# Substitutions in an antibody Fv against a DUF1413 domain-containing protein

The target was a DUF1413 domain-containing protein from Eubacteriales: MDLLSRAIGRLETLDSNTQFILEDLFTSKEWSNLQNLNQTYSLGRSFKKVVDLNVLSVEALPDNGGTQRYKKI

The starting Fv, numbered sequentially along each chain: VH: QVQLVQSGAEVKKPGSSVKVSCKASGYTFSSDVISWVRQAPGQGLEWMGRILPIVDTTNYAQKFQGRVTITADKSTSTAYMELSSLRSEDTAVYYCARLDPDLSDDYGLDYWGQGTTVTVSS VL: QSVLTQPPSASGTPGQRVTISCSGSSSNIGRGGVNWYQQLPGTAPKLLIYDNNKRPRGVPDRFSGSKSGTSASLAISGLQSEDEADYYCAAYDSIDFTTVFGGGIKLTVL

Predicted starting complex, target first:
Amino acid sequence: MDLLSRAIGRLETLDSNTQFILEDLFTSKEWSNLQNLNQTYSLGRSFKKVVDLNVLSVEALPDNGGTQRYKKI
Amino acid sequence: QVQLVQSGAEVKKPGSSVKVSCKASGYTFSSDVISWVRQAPGQGLEWMGRILPIVDTTNYAQKFQGRVTITADKSTSTAYMELSSLRSEDTAVYYCARLDPDLSDDYGLDYWGQGTTVTVSS
Amino acid sequence: QSVLTQPPSASGTPGQRVTISCSGSSSNIGRGGVNWYQQLPGTAPKLLIYDNNKRPRGVPDRFSGSKSGTSASLAISGLQSEDEADYYCAAYDSIDFTTVFGGGIKLTVL
């Protein structure tokens, strides 16, 4: 299962109106490994693209200058 | 070696339904978006809708809302498009096409099925 | 009617440079990337340009794309007879969450 499929699958565990960042969909160990492999940026772009297609029950929250924030709908 | 192979041509009567299949191979089916696009004879491309198979979420073009149903079967890596209440103006070639979210900053449809001709005539 | 506007036809001679235009709005071309598709007679469309100006593997560099505001252009340099095809621009519309196409332009190589 690829990384994007894994992230999307974990959205189903979130309650409606939960705010999150992509990192929250992974364990600390998983996220550290993705950072060490330099995969977090590309995964973030792919995840945002799917959110912007409106095919997930997720809203991208307005930019606050930091990491992209999301809300489960 | 990504391939999208569609079901064969169909001849339908007005008022009936058609269901076109699109079998994917050579990639991870569940995480890529499948779009359906049709083309009437001598006309341009017309987007019908899309599905994200991993969560079964669809978007439909407003023109087809209420007549089109797009589904996916992850166990067979197959997407389906069903169009109901067919009319002669639904005569077209119907394509499935893949949108790979891992492609950089783009909503491009990088692989297309061969097309399925649907003819609606009385 | 198509959401994106393209002229219905264009022509050129072998070796010429031809430019094909596409016009949209702030909710589609103005906000996101433009894709171009080539459709040879009797075949499925093929992705030619993505994200305004990027070429998939196998697409010759004589095909180039650009975008300015709500308009986009596809340029074909060194025109060849096999370039005779229909060309479609496409974009994602961020207001209604749809993919929108131009009406297509038939390029004839004389």

Nothing here was measured at the bench; every structure and outcome is a computed prediction.

## Step 1: Heavy-chain L99G

After heavy-chain L99G, the binder was predicted to hold the target more loosely than the starting design, which remained the template (the best design so far). Leu99, in CDR-H3, had rested against target Leu53. The variant could not be placed reliably, but glycine has no side chain, so losing that hydrophobic contact was a likely cause.

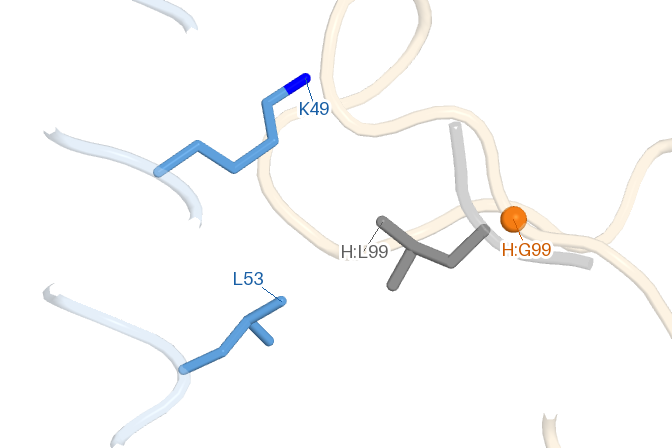
Heavy-chain L99G laid onto the template's pose near target Lys49 and Leu53, with the old residue in gray, the new in orange and the target's in blue. Only one of the repeated predictions is pictured each time, with dashes for its possible hydrogen bonds; the text counts only contacts that most of the models share.

## Step 2: Heavy-chain L52V

Adding heavy-chain L52V was expected to weaken binding, and the template stayed unchanged. In CDR-H2, Leu52 had touched target Val55 and Leu56. Valine is also hydrophobic but shorter, and may have fitted this patch less well, although the variant's pose was too uncertain to tell.

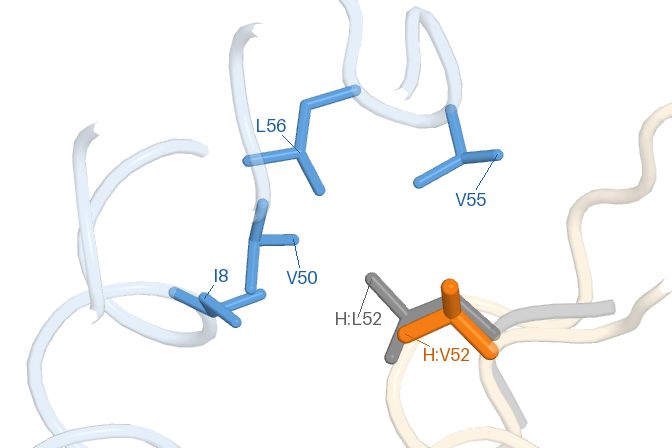
Heavy-chain L52V with target Ile8, Val50, Val55 and Leu56.

## Step 3: Light-chain F97Y

With light-chain F97Y, predicted binding improved, and this variant became the template. Both the old and the new CDR-L3 ring lay against target Asn54. Tyrosine's hydroxyl may have suited that polar neighbor, but no new hydrogen bond appeared, so the contacts left the gain unexplained.

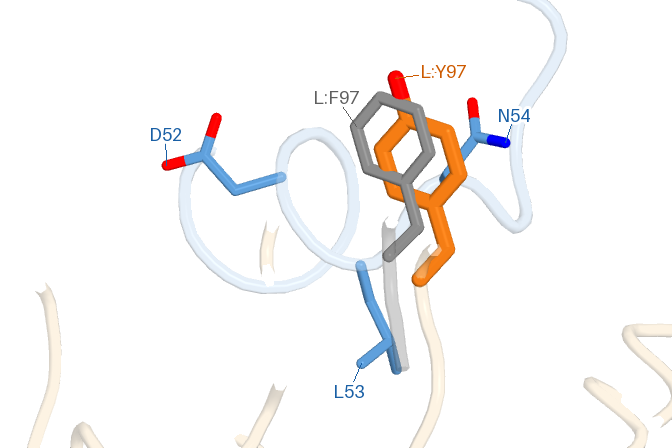
Light-chain F97Y beside target Asp52, Leu53 and Asn54.

## Step 4: Heavy-chain S31T and I54V

With heavy-chain S31T and I54V, the modelled binder gripped the target worse than the template, and neither was kept. In CDR-H1, Ser31 had hydrogen-bonded to target Asp2, whereas Thr31 leaned on target Leu4 and Ser5. In CDR-H2, Ile54 had reached target Ser5 and Ile8, but the shorter Val54 reached only Ile8. Either loss could have mattered.

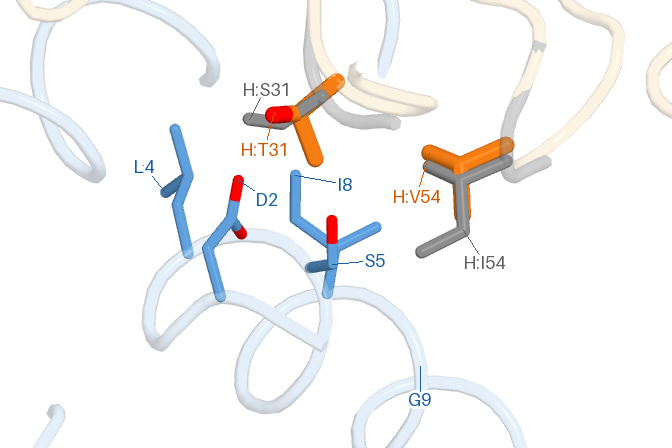
Heavy-chain S31T and I54V near target Asp2, Leu4, Ser5 and Ile8.

## Step 5: Heavy-chain T57F

After heavy-chain T57F, the predicted hold was looser than the template's, so threonine stayed. Thr57, in CDR-H2, had touched target Val55 and hydrogen-bonded to its backbone. Phenylalanine spread across target Asn54, Val55, Leu56 and Ser57 but had no hydroxyl to offer. The broader contact apparently failed to repay the lost bond.

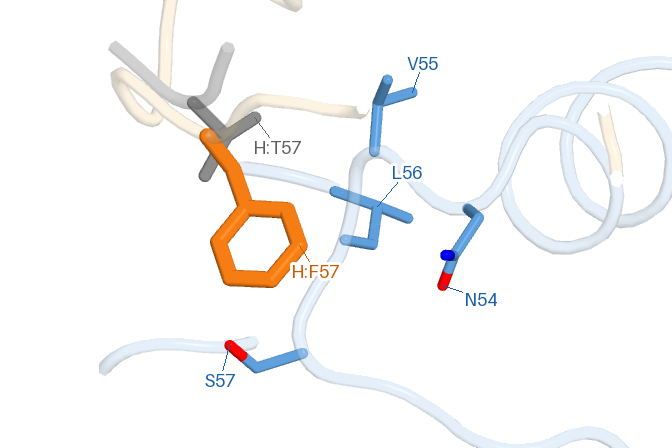
Heavy-chain T57F alongside target Asn54, Val55, Leu56 and Ser57.

## Step 6: Heavy-chain L52D and D105F

Adding heavy-chain L52D and D105F was predicted to make binding much weaker, and the pair was dropped. In the template, Leu52 met target Val55, while Asp105 in CDR-H3 formed salt bridges with target Arg45 and Lys49. No dependable pose emerged. Placing a charge by a hydrophobic patch and removing one from a basic patch were both plausible causes.

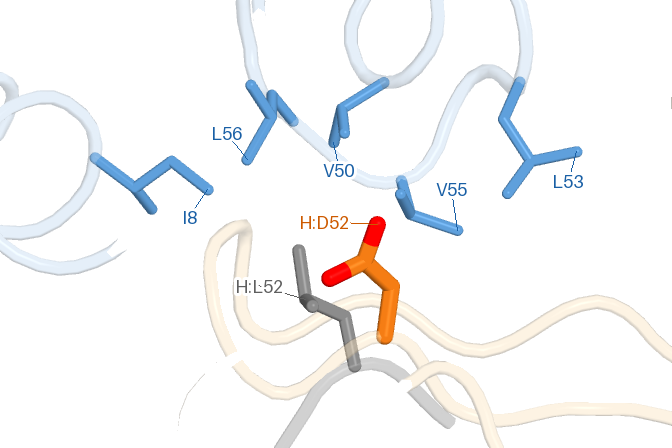
Heavy-chain L52D laid onto the template's pose near target Val50, Leu53, Val55 and Leu56.

## Step 7: Heavy-chain S30H and S31F

With heavy-chain S30H and S31F, computed binding weakened, so the template kept both CDR-H1 serines. Ser30 had hydrogen-bonded to target Ser5, and Ser31 to target Asp2. His30 found no lasting partner, while Phe31 lay against both those target residues. Heavy-chain Arg50 gained a hydrogen bond to the backbone of target Leu53, seemingly too little to replace the serines' bonds.

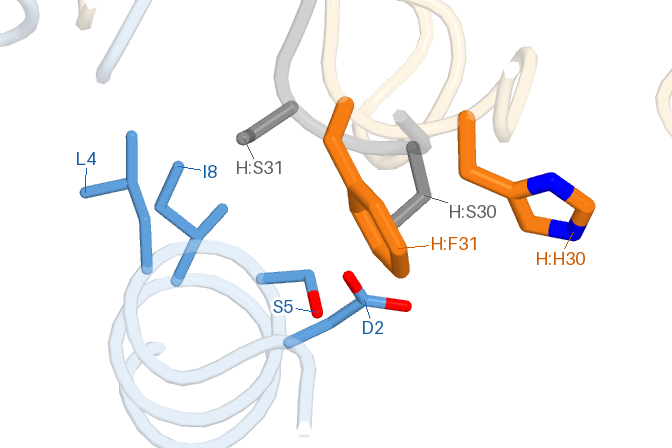
Heavy-chain S30H and S31F with target Asp2, Leu4, Ser5 and Ile8.

## Step 8: Heavy-chain S104W

With heavy-chain S104W, the binder was predicted to grip worse, and the template stood. This CDR-H3 position bonded to target Lys49 through its backbone both before and after, so the large ring added no contact of its own. Heavy-chain Pro101 gained a backbone hydrogen bond to target Ser46, and heavy-chain Asp105 lost its salt bridge to Lys49. These shifts did not clearly explain the decline.

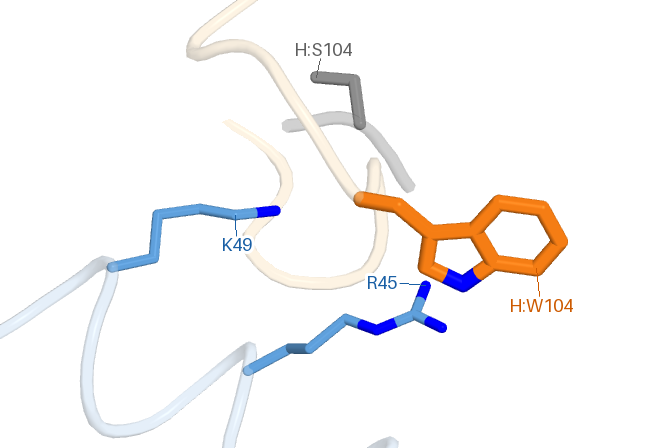
Heavy-chain S104W near target Arg45 and Lys49, with the template laid onto the new pose.

## Step 9: Heavy-chain L52V on the current template

After heavy-chain L52V, now alongside light-chain Tyr97, the modelled binder held on more loosely than the template, and leucine stayed. Val52 still touched target Val55, and heavy-chain Val55 and Asp102 gained contacts with target Leu56 and Ser42, respectively. However, heavy-chain Asn59 lost its hydrogen bond to the backbone of target Asn54, and heavy-chain Leu99 left target Leu53. The shorter side chain may have changed how the binder sat.

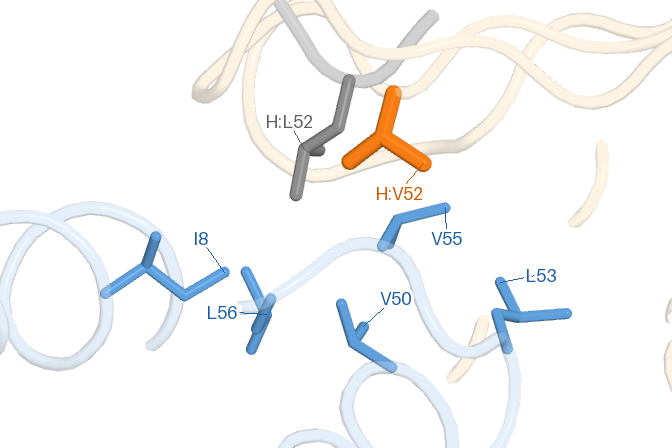
Heavy-chain L52V among target Ile8, Val50, Leu53, Val55 and Leu56.

## Step 10: Heavy-chain L52I

Adding heavy-chain L52I was expected to make binding far weaker, and it was discarded. Leu52 had sat against target Val55, but the variant had no trustworthy placement. Isoleucine matches leucine in size yet, like valine, branches closer to the backbone, suggesting that shape mattered here as well as hydrophobicity.

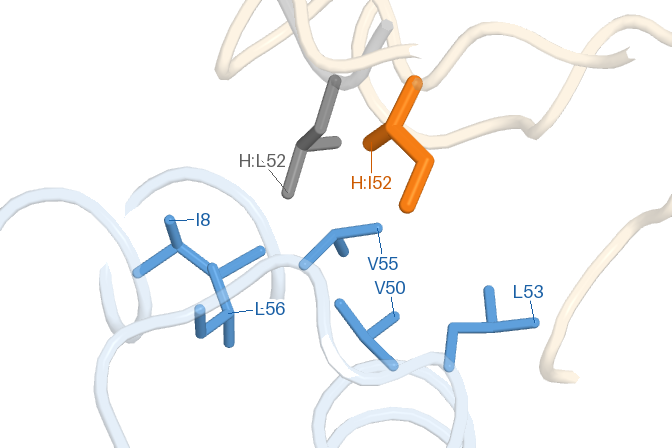
Heavy-chain L52I with target Ile8, Val50, Leu53, Val55 and Leu56.

## Step 11: Heavy-chain L52R and Y107S

With heavy-chain L52R and Y107S, predicted binding weakened sharply, and neither was carried forward. Tyr107, in CDR-H3, had covered target Lys49 and Leu53 and hydrogen-bonded to the Lys49 backbone. Serine removed that ring, while arginine brought a charge to where Leu52 had met target Val55. The pose was unresolved, and either substitution could have been responsible.

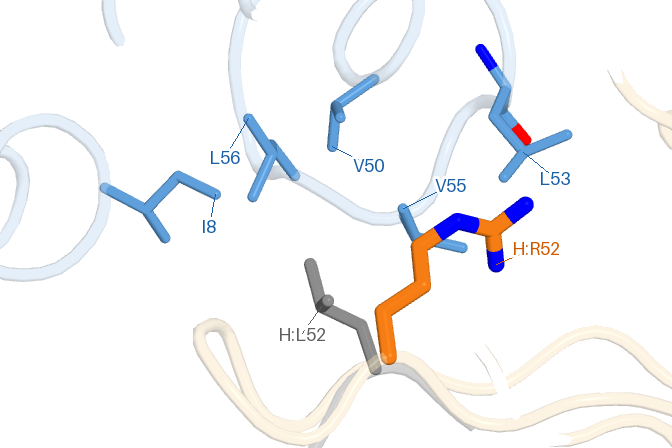
Heavy-chain L52R laid onto the template's pose near target Val50, Leu53, Val55 and Leu56.

## Step 12: Heavy-chain S31K and D102G

With heavy-chain S31K and D102G, the computed grip was worse, leaving the template unchanged. Lys31 touched target Asp2 without keeping serine's hydrogen bond or forming a salt bridge. In CDR-H3, Asp102 had hydrogen-bonded to target Ser46, which glycine only grazed.

Elsewhere, heavy-chain Arg50 and Val55 gained contacts, but heavy-chain Thr57 and Asn59 lost their bonds to the target backbone, and heavy-chain Asp105 lost its bridge to target Lys49. Neither substitution could be singled out.

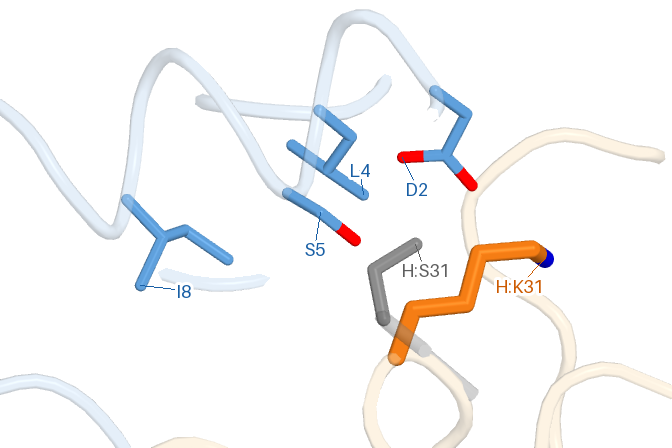
Heavy-chain S31K beside target Asp2, Leu4, Ser5 and Ile8.

## Step 13: Light-chain Y92V

After light-chain Y92V, the binder was predicted to hold on more loosely, so the template kept tyrosine. In CDR-L3, Tyr92 had hydrogen-bonded to the backbone of target Asp52 and pressed against target Leu53. Valine scarcely reached either, probably the main cost. Heavy-chain bonds also shifted: Arg50 and Asn59 engaged the backbone of target Leu53, while bonds to target Asn54 and Val55 disappeared.

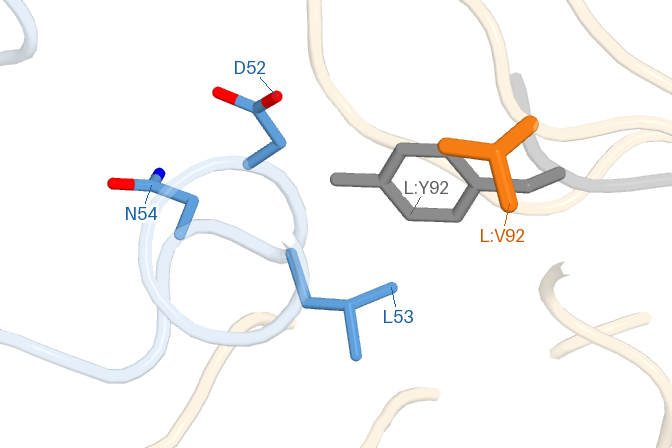
Light-chain Y92V near target Asp52, Leu53 and Asn54.

## Step 14: Heavy-chain D102T

Adding heavy-chain D102T was expected to tighten binding, and the variant became the template. Threonine traded aspartate's hydrogen bond to target Ser46 for contact with target Leu4. Its methyl group may have suited that leucine, and neutrality may have helped, since Asp102 had sat near the like-charged target Asp2 in the starting design. Target Lys49 also lost its salt bridge with heavy-chain Asp105 and gained a backbone hydrogen bond with heavy-chain Asp106.

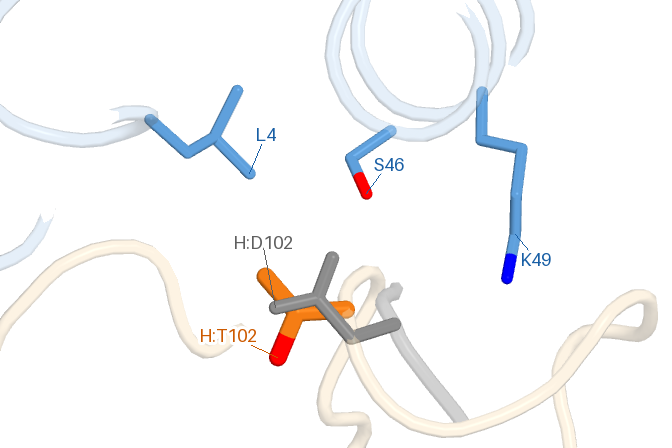
Heavy-chain D102T with target Leu4, Ser46 and Lys49.

## Step 15: Heavy-chain R50H and T57S

With heavy-chain R50H and T57S, the binder was predicted to grip far better than the template, and both CDR-H2 substitutions were kept. Arg50 had rested on target Leu53 and Val55; the more compact His50 touched Leu53 and hydrogen-bonded to its backbone. Ser57 preserved threonine's contact with target Val55 and the bond to its backbone.

Light-chain Tyr97 also gained contact with target Asp52, while heavy-chain Asn59 lost its bond to target Asn54. Smaller side chains may have allowed a closer fit, but neither substitution was tried alone.

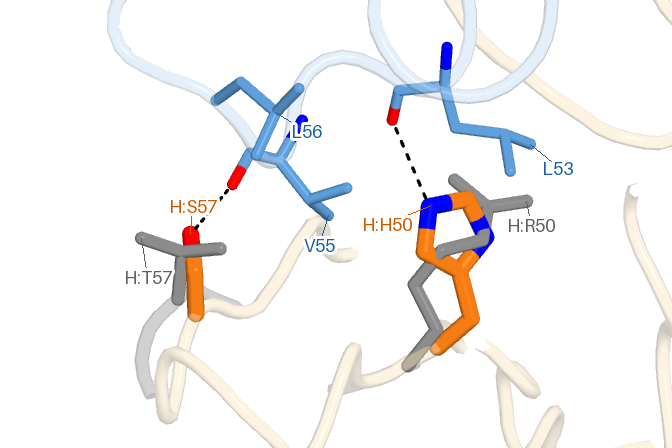
Heavy-chain R50H and T57S beside target Leu53, Val55 and Leu56.

## The resulting design

The best design combined light-chain F97Y with heavy-chain R50H, T57S and D102T. Its predicted binding was far better than that of the starting design, and its interface was modelled with confidence.

Its sequence: VH: QVQLVQSGAEVKKPGSSVKVSCKASGYTFSSDVISWVRQAPGQGLEWMGHILPIVDSTNYAQKFQGRVTITADKSTSTAYMELSSLRSEDTAVYYCARLDPTLSDDYGLDYWGQGTTVTVSS VL: QSVLTQPPSASGTPGQRVTISCSGSSSNIGRGGVNWYQQLPGTAPKLLIYDNNKRPRGVPDRFSGSKSGTSASLAISGLQSEDEADYYCAAYDSIDYTTVFGGGIKLTVL

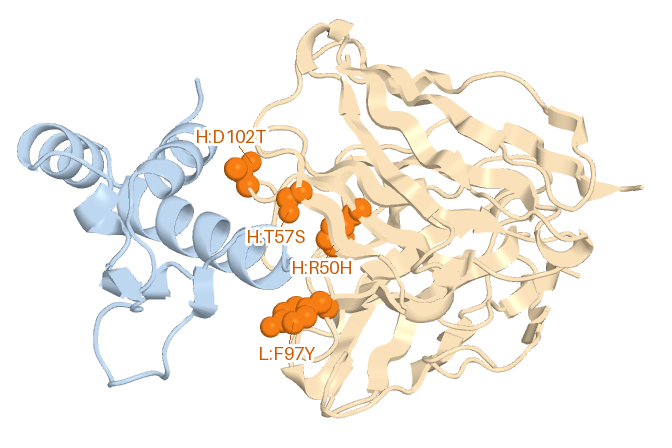
The whole final complex, with the target in pale blue, the binder in pale orange and side chains that differ from the start as orange spheres.

## What this target wants from a binder

The predictions favored hydrophobic and aromatic cover for target Leu53 and Val55, supplied by heavy-chain Leu52, Leu99 and Tyr107 and light-chain Tyr92. Around it, they favored side chains able to hydrogen-bond to the target backbone: light-chain Tyr92 to Asp52, heavy-chain His50 to Leu53, and a small hydroxyl-bearing residue at heavy-chain 57 to Val55. Tyrosine outranked phenylalanine at light-chain 97.

Near the target's N-terminus, the best design kept small polar serines at heavy-chain 30 and 31, with heavy-chain Ile54 against target Ile8. In the heavy-chain CDR-H3, Pro101 met target Leu4 and Val50, Asp105 paired with target Arg45, and the backbone bonded to target Lys49. Neutral threonine was preferred to aspartate at heavy-chain 102, although its Leu4 contact did not persist in the final model.

The predictions argued against shrinking heavy-chain Leu99 or light-chain Tyr92, putting bulky rings at heavy-chain 57 or 104, and replacing heavy-chain Leu52, even with a relative as close as isoleucine.